# Mutations in an antibody Fv against a putative pterin-4-alpha-carbinolamine dehydratase

The target was a putative pterin-4-alpha-carbinolamine dehydratase from Pseudomonadota.

Target sequence: MSEDLASQTCTPCRGGVPPLTPDEAEALLPQAPGWDLVDGATRLERRFSFANFAEALAFVDRVGQLAEEQGHHPEISFGWGHATVSWRTKKIKGLHRNDFIMAVRSGELVG

Starting Fv, numbered sequentially along each chain: VH: EVQLVESGGGLVKPGGSLKLSCAASGFTRYLFIMSWVRQTPEKRLEWVAMINAASSYIYYPDSVKGRFTISRDNAKNTLYLQMSSLRSEDTAMYYCARSKMGAILAYWGQGTLVTVSA VL: DIQMTQSPASQSASLGESVTITCLASQTIFENVAWYQQKPGKSPQLLIYAADYLEDGVPSRFSGSGSGTKFSFKISSLQAEDFVSYYCQQDFSYPLTFGGGTKLEIK

The two are predicted to dock like this:
């Protein structure tokens, strides 16, 4: 129950903390269905599909609100009918547990 | 600057109901997670509810689940706690709190006292 | 639920001394711990977050450390205003939980 990423919250990541190893990232990935590990397991990425631009924009706005609340921010590209969301922790040049928390939480915003 | 002012506390009998309010000011464009935290007469701090800006993500501990309802009115910058089926162990000072990020409770009101007594 | 066991419950010390307060989490919470000060009749105030980050405006004599399950909070060179109560809190996972508190008293 309490090991569920969806009930966890982000905290500031210190510089010098080692990024998650590929093995560690792969172990968390089953909790984030639909997300891909990319760039040698240094980023999480997922493409979302929508009927039109207005729906894509509304989704991006919801991800933005989540990012502000949690203090951890994505890269997003979007257009008519789609949005691609990318999570990584720039300070450590890789993935942190925060990135997985955000992947799970932002994925729940589809609908 | 963020200011939080609670109101609505008072004396209530067991089984009764009470609605607390928290007036908030100093918010930025993106509204933040709000919580209610209570402090018992024994000085124990207990978190009792959270709600995100969109009111789409809400949590309660088991001790109050089903009896308390958190809500917010973003147009009025007001947070609420509807308390029902009150028990003597709900006697506490109730604080409204705002997160700075995640669940880090950076801003607190001065509290409103709820006393549940026969 | 994650339990936070805070010790000691009370501590006596003299002006200019240093004290350390400890919190133990019932499971790993990584660095997701905050420390609060509470003066009599007032609400809690955030001092430390993310285990060792000092909140803006908090004097540098306050510090935090730890990760995983064991966390420490230290006050160096105690001032008169520091003899109040302190609480830890895990902010890793809902439901959020607090330690039992430590009352710091002047000798």
């Amino acid at each position: 129950m309490s090991e569920d990423l969806a009930s966890q919250t982000c905290t500031p990541c210190r510089g010098g903390v080692p990024p998650l190893t590929p093995d560690e990232a792969e172990a968390l990935l089953p909790q984030a269905p639909g997300w891909d590990l990319v760039d040698g397991a240094t980023r999480l990425e997922r493409r979302f599909s929508f009927a039109n631009f207005a729906e894509a924009l509304a989704f991006v706005d919801r991800v933005g609100q989540l990012a502000e609340e949690q203090g951890h921010h994505p890269e997003i590209s979007f257009g008519w009918g789609h949005a691609t969301v990318s999570w990584r922790t720039k300070k450590i040049k890789g993935l942190h547990r925060n990135d997985f928390i955000m992947a799970v939480r932002s994925g729940e915003l589809v609908g | 600057e963020v200011q939080l002012v609670e109101s609505g506390g008072g004396l209530v009998k067991p089984g009764g109901s009470l609605k607390l309010s928290c007036a908030a000011s100093g918010f930025t464009r993106y509204l933040f997670i709000m919580s209610w935290v209570r402090q018992t007469p024994e000085k124990r701090l207990e978190w009792v509810a959270m709600i995100n800006a969109a009111s789409s993500y809400i949590y309660y501990p088991d001790s109050v689940k089903g009896r308390f309802t958190i809500s917010r009115d973003n147009a009025k910058n007001t947070l609420y706690l509807q308390m029902s089926s009150l028990r003597s162990e709900d006697t506490a000072m109730y604080y409204c709190a705002r997160s700075k990020m995640g669940a880090i409770l950076a801003y607190w009101g001065q509290g409103t006292l709820v006393t549940v007594s026969a | 639920d994650i339990q936070m066991t805070q010790s000691p419950a009370s501590q006596s010390a003299s002006l200019g001394e240093s004290v350390t307060i400890t919190c133990l989490a019932s499971q790993t919470i990584f660095e997701n711990v905050a420390w609060y000060q509470q003066k009599p009749g007032k609400s809690p105030q955030l001092l430390i977050y993310a285990a060792d980050y000092l909140e803006d405006g908090v004097p540098s004599r306050f510090s935090g450390s730890g990760s995983g399950t064991k966390f420490s909070f230290k006050i160096s060179s105690l001032q008169a205003e520091d003899f109040v109560s302190y609480y830890c809190q895990q902010d890793f996972s809902y439901p959020l939980t607090f330690g039992g508190g430590t009352k710091l008293e002047i000798k």

All structures and binding changes were computed from modelled interfaces, and none was measured.

## Step 1: heavy G102->H, light E31->W

Heavy G102->H with light E31->W was evaluated for binding, and the prediction was strongly unfavorable. In CDR-H3, H102 kept glycine's backbone hydrogen bond to target E69 and added contacts with target C10, T11, P12 and Q70. W31 in CDR-L1 packed against target R14 and V17. However, heavy Y57, Y59 and M101 lost contacts, suggesting that the added bulk displaced them. The starting design remained the parent.

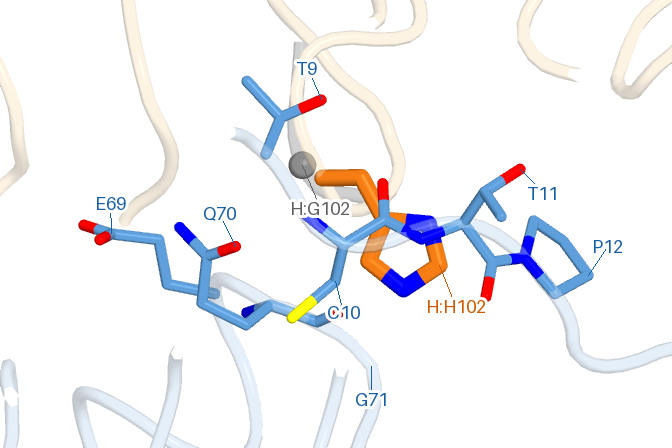
Heavy G102->H near target C10, P12 and E69, with the old side chain gray, the new one orange and target residues blue. Each close-up shows one of several predicted models, with close polar atoms joined by dashes; the text counts only contacts that most of the models share.

## Step 2: heavy G102->Y, light F30->E, S93->L, Y94->L

This variant's predicted affinity decreased sharply, and it was dropped. In the parent, light F30 lay against target R97, while S93 and Y94 in CDR-L3 hydrogen-bonded to target S7. The variant could not be placed reliably, so the cause remained unknown.

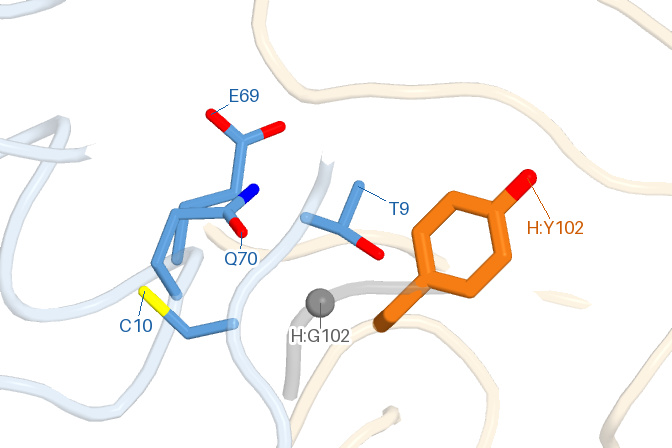
Heavy G102->Y with target T9, C10, E69 and Q70.

## Step 3: heavy Y30->P, L31->P, G102->S, light Y53->I

For these four mutations, predicted binding held about level. The CDR-H1 prolines largely gave up target Q65 and E68, and light I53 kept target P12 but lost R14. Heavy S102 added hydrogen bonds to target T9, C10 and Q70, possibly compensating. The parent was retained.

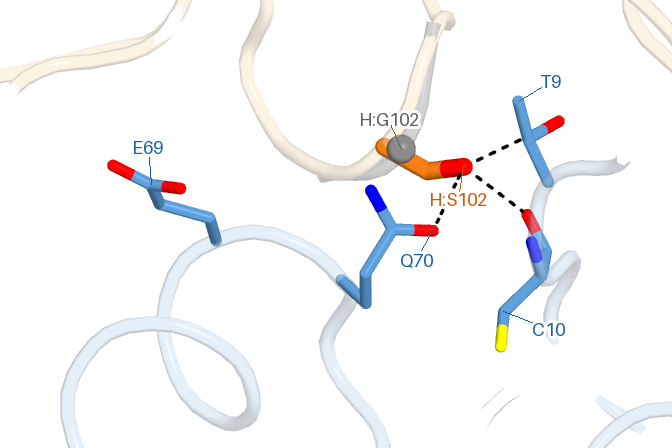
Heavy G102->S with target T9, C10, E69 and Q70.

## Step 4: light E31->N, Y53->F, S93->G

With light E31->N, Y53->F and S93->G, the modelled interaction was reinforced. E31 had only grazed target R14, whereas N31 hydrogen-bonded to the target P12 backbone. F53 in CDR-L2 added target C13 to its packing on P12 and R14. These gains may have outweighed G93's loss of hydrogen bonds to target S7. All three were carried forward.

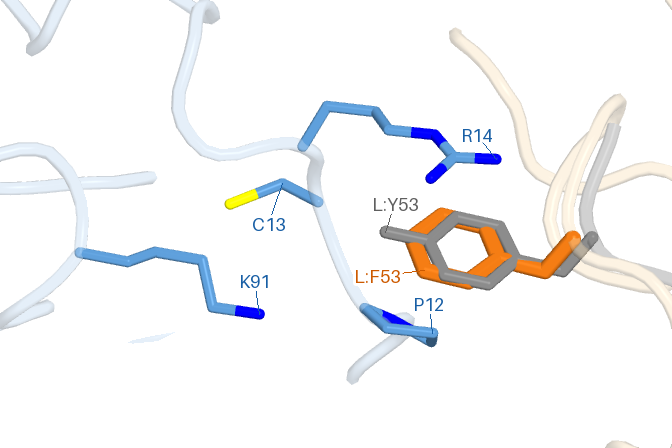
Light Y53->F with target P12, C13 and R14.

## Step 5: heavy R29->I, Y30->F, G102->S, light D91->S

This combination was predicted to be very unfavorable for binding and was discarded. Heavy Y30 had rested on target Q65 and E68, while heavy R29 and light D91 had contributed little contact. No dependable complex emerged. Since S102 had been tolerated in step 3, it was unlikely to be the sole cause.

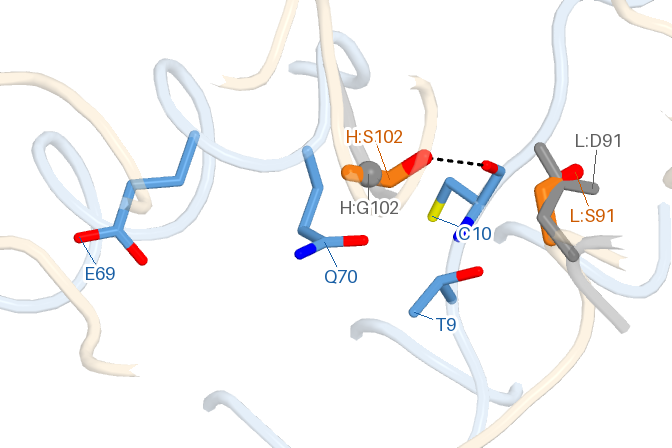
Heavy G102->S and light D91->S with target T9, C10, E69 and Q70.

## Step 6: heavy N52->K, A53->N, M101->S

The heavy N52->K, A53->N, M101->S variant was predicted to bind less favorably than the parent, which was kept. K52 in CDR-H2 gained a hydrogen bond to the target S7 backbone but approached target R105, a likely repulsion. N53 lost alanine's backbone bond to target E69, and S101 lost methionine's packing on target P12.

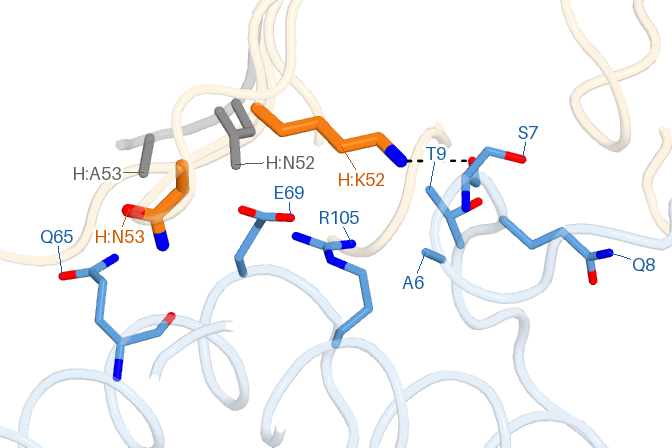
Heavy N52->K and A53->N with target S7, E69 and R105.

## Step 7: heavy I33->M, Y57->V, light N31->L

These three mutations were evaluated together, and the computed verdict was strongly unfavorable. Heavy M33 still packed against target E69, but the shorter heavy V57 lost tyrosine's packing on target R105 and hydrogen bond to E108. Light L31, lacking an amide, lost the bond to target P12. None was retained.

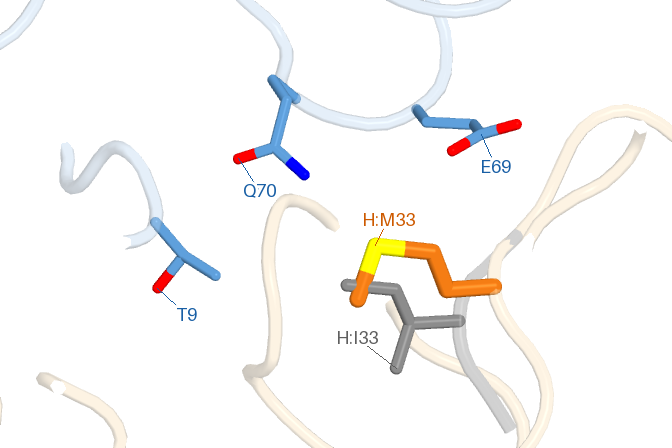
Heavy I33->M with target T9, E69 and Q70.

## Step 8: heavy I33->E, Y57->R, M101->F, G102->A

This variant's predicted affinity increased, and it became the parent. E33 in CDR-H1 gained a hydrogen bond to target Q70. R57 in CDR-H2 formed a salt bridge with target E108 and bonded to the A6 backbone. Both sat near like charges, target E69 and R105 respectively. F101 extended its packing from target P12 to G71, and A102's methyl met target C10. No single mutation could be credited.

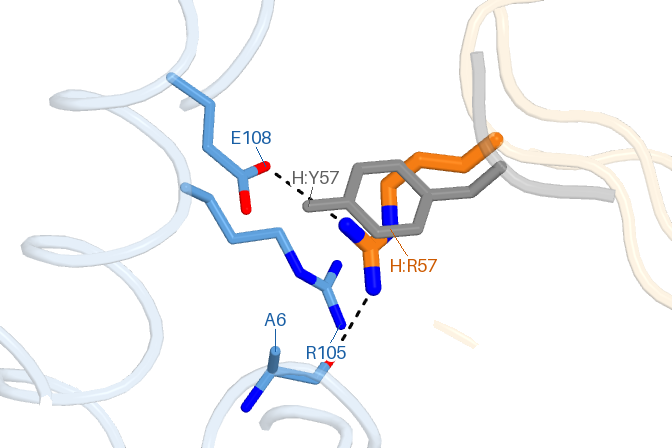
Heavy Y57->R with target A6, R105 and E108.

## Step 9: heavy A103->V, light F30->Y, N31->V

For these three mutations, predicted binding worsened greatly, and they were dropped. Light Y30 added a hydrogen bond to target R97, but light V31 lost the bond to target P12. Heavy V103 in CDR-H3 touched target T9 as alanine had. The contacts hardly explained so large a decline.

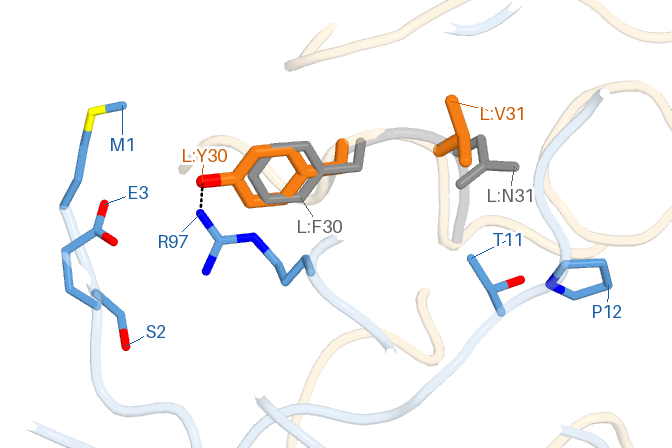
Light F30->Y and N31->V with target T11, P12 and R97.

## Step 10: heavy A102->H, light Y94->L

With heavy A102->H and light Y94->L, the modelled interaction was severely undermined. H102 again touched target C10, T11, P12 and Q70, but lost the backbone bond to E69, possibly through crowding. L94 lost tyrosine's packing on target T9. The parent was unchanged.

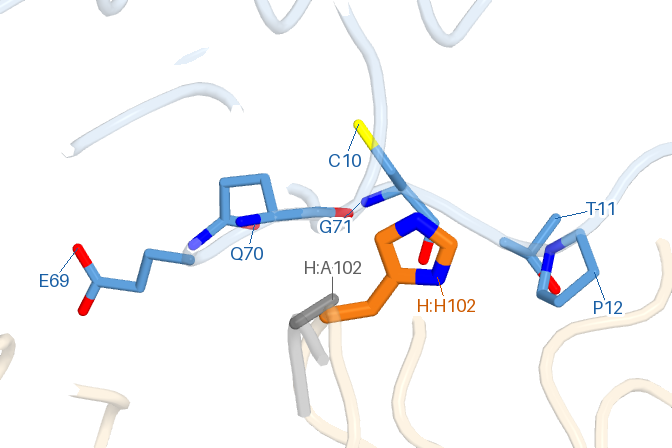
Heavy A102->H with target C10, P12, E69 and Q70.

## Step 11: heavy R57->Y, F101->I

Heavy R57->Y with F101->I was predicted to be unfavorable for binding and was discarded. Restoring tyrosine reduced the salt bridge with target E108 to a hydrogen bond. I101 still touched target P12 and G71, though perhaps less closely than a flat ring. Either could have been responsible.

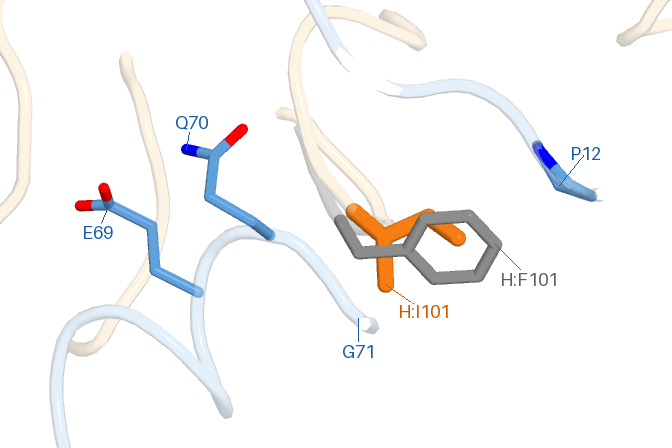
Heavy F101->I with target P12, Q70 and G71.

## Step 12: light F30->V, N31->L

The light F30->V, N31->L variant was computed to bind less favorably than the parent, which was kept. V30 no longer reached target R97, and L31 could not replace asparagine's bond to target P12. The aliphatic side chains thus removed both an aromatic and a polar contact from CDR-L1.

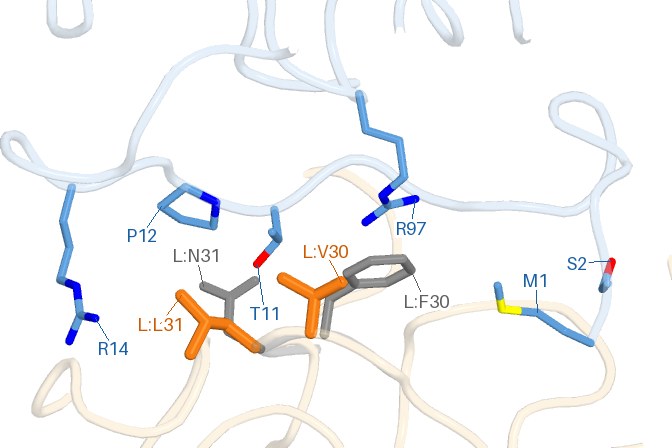
Light F30->V and N31->L with target P12, R14 and R97.

## Step 13: heavy N52->W, Y59->A, A103->Q

This heavy-chain set was evaluated for binding, and the prediction was strongly unfavorable. W52 added packing on target T9, Q70 and R105, A59 lost a marginal contact with target A6, and Q103 still met T9. Heavy A102 left target C10, and light N32 lost its hydrogen bond to the target T9 backbone, suggesting crowding. The set was dropped.

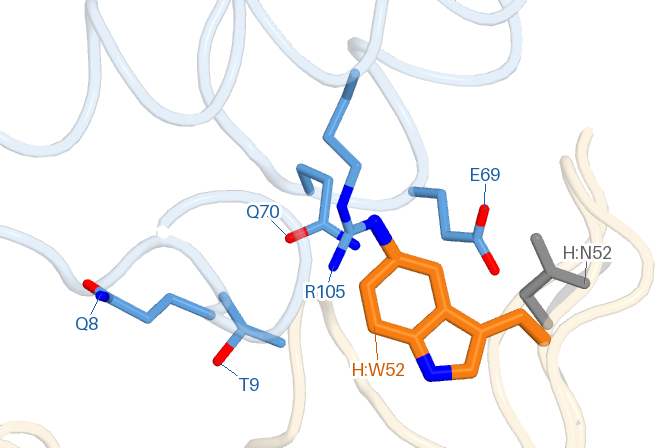
Heavy N52->W with target T9, Q70 and R105.

## Step 14: light N32->Q, G93->S

The light N32->Q, G93->S variant's predicted affinity increased, and both mutations were carried forward. Q32 in CDR-L1 kept asparagine's hydrogen bonds to target T9 and R97 and its packing on T11. The restored S93 touched target Q8, and neighboring Y94 regained its backbone bond to target S7, perhaps reflecting a better-seated CDR-L3.

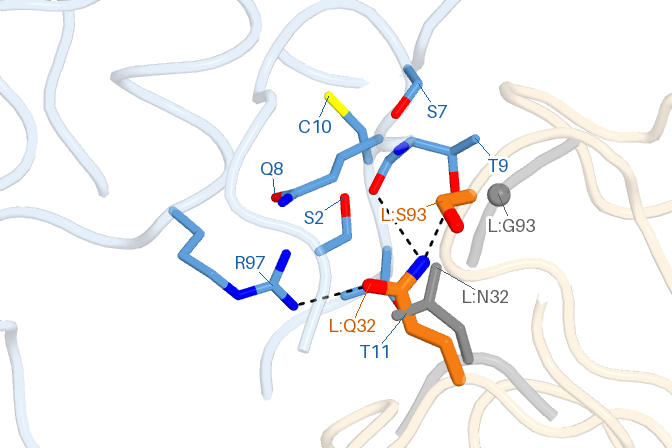
Light N32->Q and G93->S with target S7, Q8, T9 and R97.

## Step 15: heavy E33->I, A102->N, light Y49->M, D91->E

For these four mutations, predicted binding worsened greatly, and none was kept. Heavy I33 lost the hydrogen bond to target Q70. Heavy N102 bonded to target C10 and Q70 but may have been too large. Light M49, in the framework, and E91, in CDR-L3, preserved contacts with target P12 and T9, respectively.

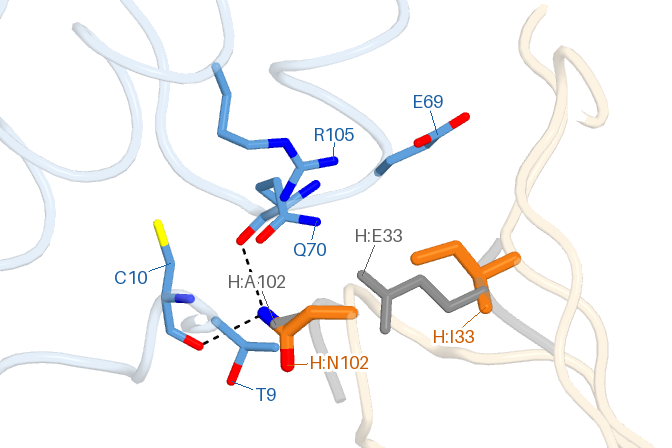
Heavy A102->N and E33->I with target C10, E69 and Q70.

## Step 16: heavy F32->Y, A103->V, light Y94->L

With these three mutations, the modelled interaction was undermined, so the parent stood. Heavy Y32 remained at the fringe of target E69, and heavy V103 still met target T9. Light L94 kept the backbone bond to target S7 but lost the ring's packing on T9, a plausible contributor.

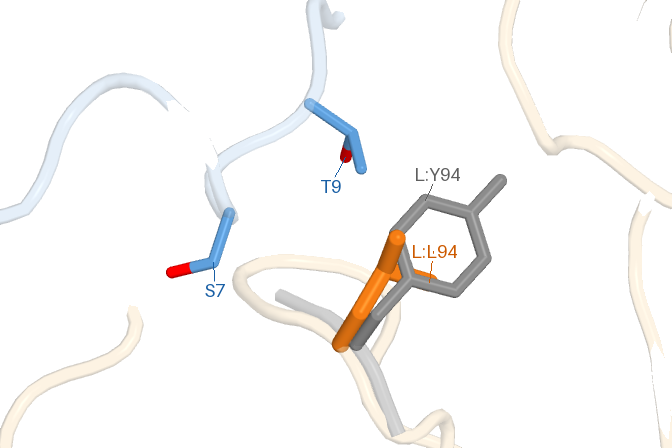
Light Y94->L with target S7 and T9.

## Step 17: heavy I104->P, light S93->F

Heavy I104->P with light S93->F was predicted to be very unfavorable for binding and was discarded. I104 had packed against target P12, and S93 against target Q8. Proline might have distorted CDR-H3, or phenylalanine crowded CDR-L3, but no reliable structure was available to tell.

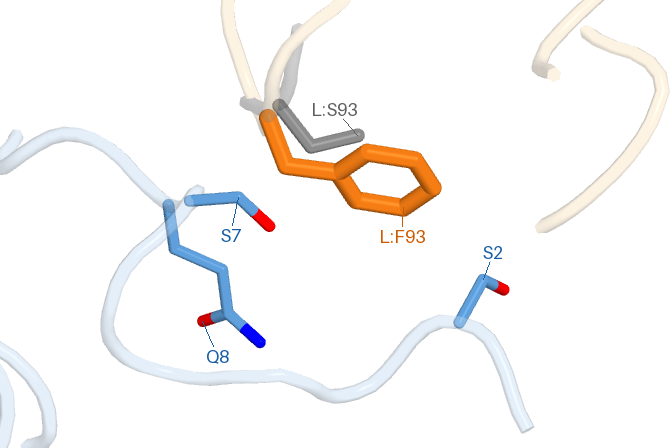
Light S93->F with target S2, S7 and Q8.

## Step 18: heavy L31->Y, light T28->I

The heavy L31->Y, light T28->I variant was predicted to bind about as favorably as the parent, which was retained. Y31 added target E69 to leucine's contacts with Q65 and E68, without evident benefit. Light position 28 stayed clear of the target.

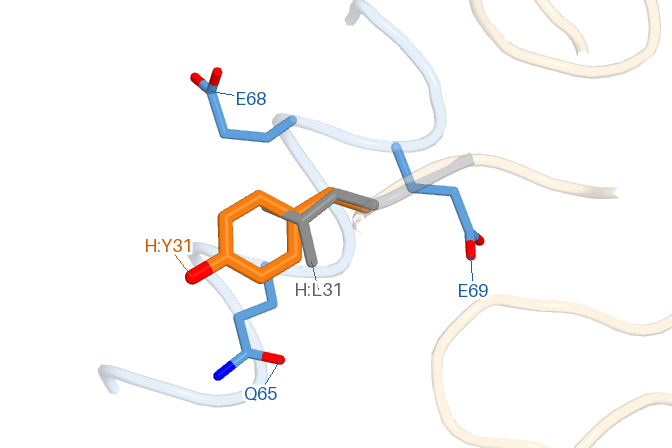
Heavy L31->Y with target Q65, E68 and E69.

## Final design and target preferences

The best design came from step 14 and carried heavy I33->E, Y57->R, M101->F and G102->A, with light E31->N, N32->Q and Y53->F. It was predicted to bind far better than the start, with a confidently modelled interface.

Final sequence: VH: EVQLVESGGGLVKPGGSLKLSCAASGFTRYLFEMSWVRQTPEKRLEWVAMINAASSRIYYPDSVKGRFTISRDNAKNTLYLQMSSLRSEDTAMYYCARSKFAAILAYWGQGTLVTVSA VL: DIQMTQSPASQSASLGESVTITCLASQTIFNQVAWYQQKPGKSPQLLIYAADFLEDGVPSRFSGSGSGTKFSFKISSLQAEDFVSYYCQQDFSYPLTFGGGTKLEIK

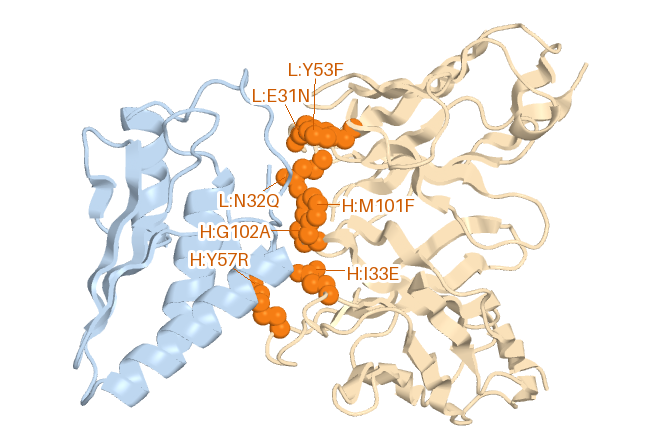
The final complex, with the target pale blue, the binder pale orange and side chains differing from the start as orange spheres.

The predictions favored hydrogen bonds along the target's S7 to T9 stretch, from light Q32 and the backbones of light D91, F92 and Y94. They favored hydrophobic cover for target P12 from heavy F101 and I104 and light Y49, A50 and F53. Light F30 and F92 laid aromatic rings against target R97, and light D52 paired with target R14. On the helical side, heavy A53 and A102 made backbone bonds to target E69, heavy E33 bonded to Q70, and heavy R29 paired with E68. Light N31 and heavy R57 arrived with predicted gains, although their respective bonds to target P12 and E108 were absent from the final model.

The predictions disfavored variants with side chains larger than serine at heavy 102 or alanine at heavy 103, long or bulky residues at heavy 52, hydrophobic residues at light 31, or replacements of light F30 and Y94. Because mutations were always combined, these preferences remained inferences. Overall, the models favored preserving backbone bonds and close packing over adding contacts through bulk.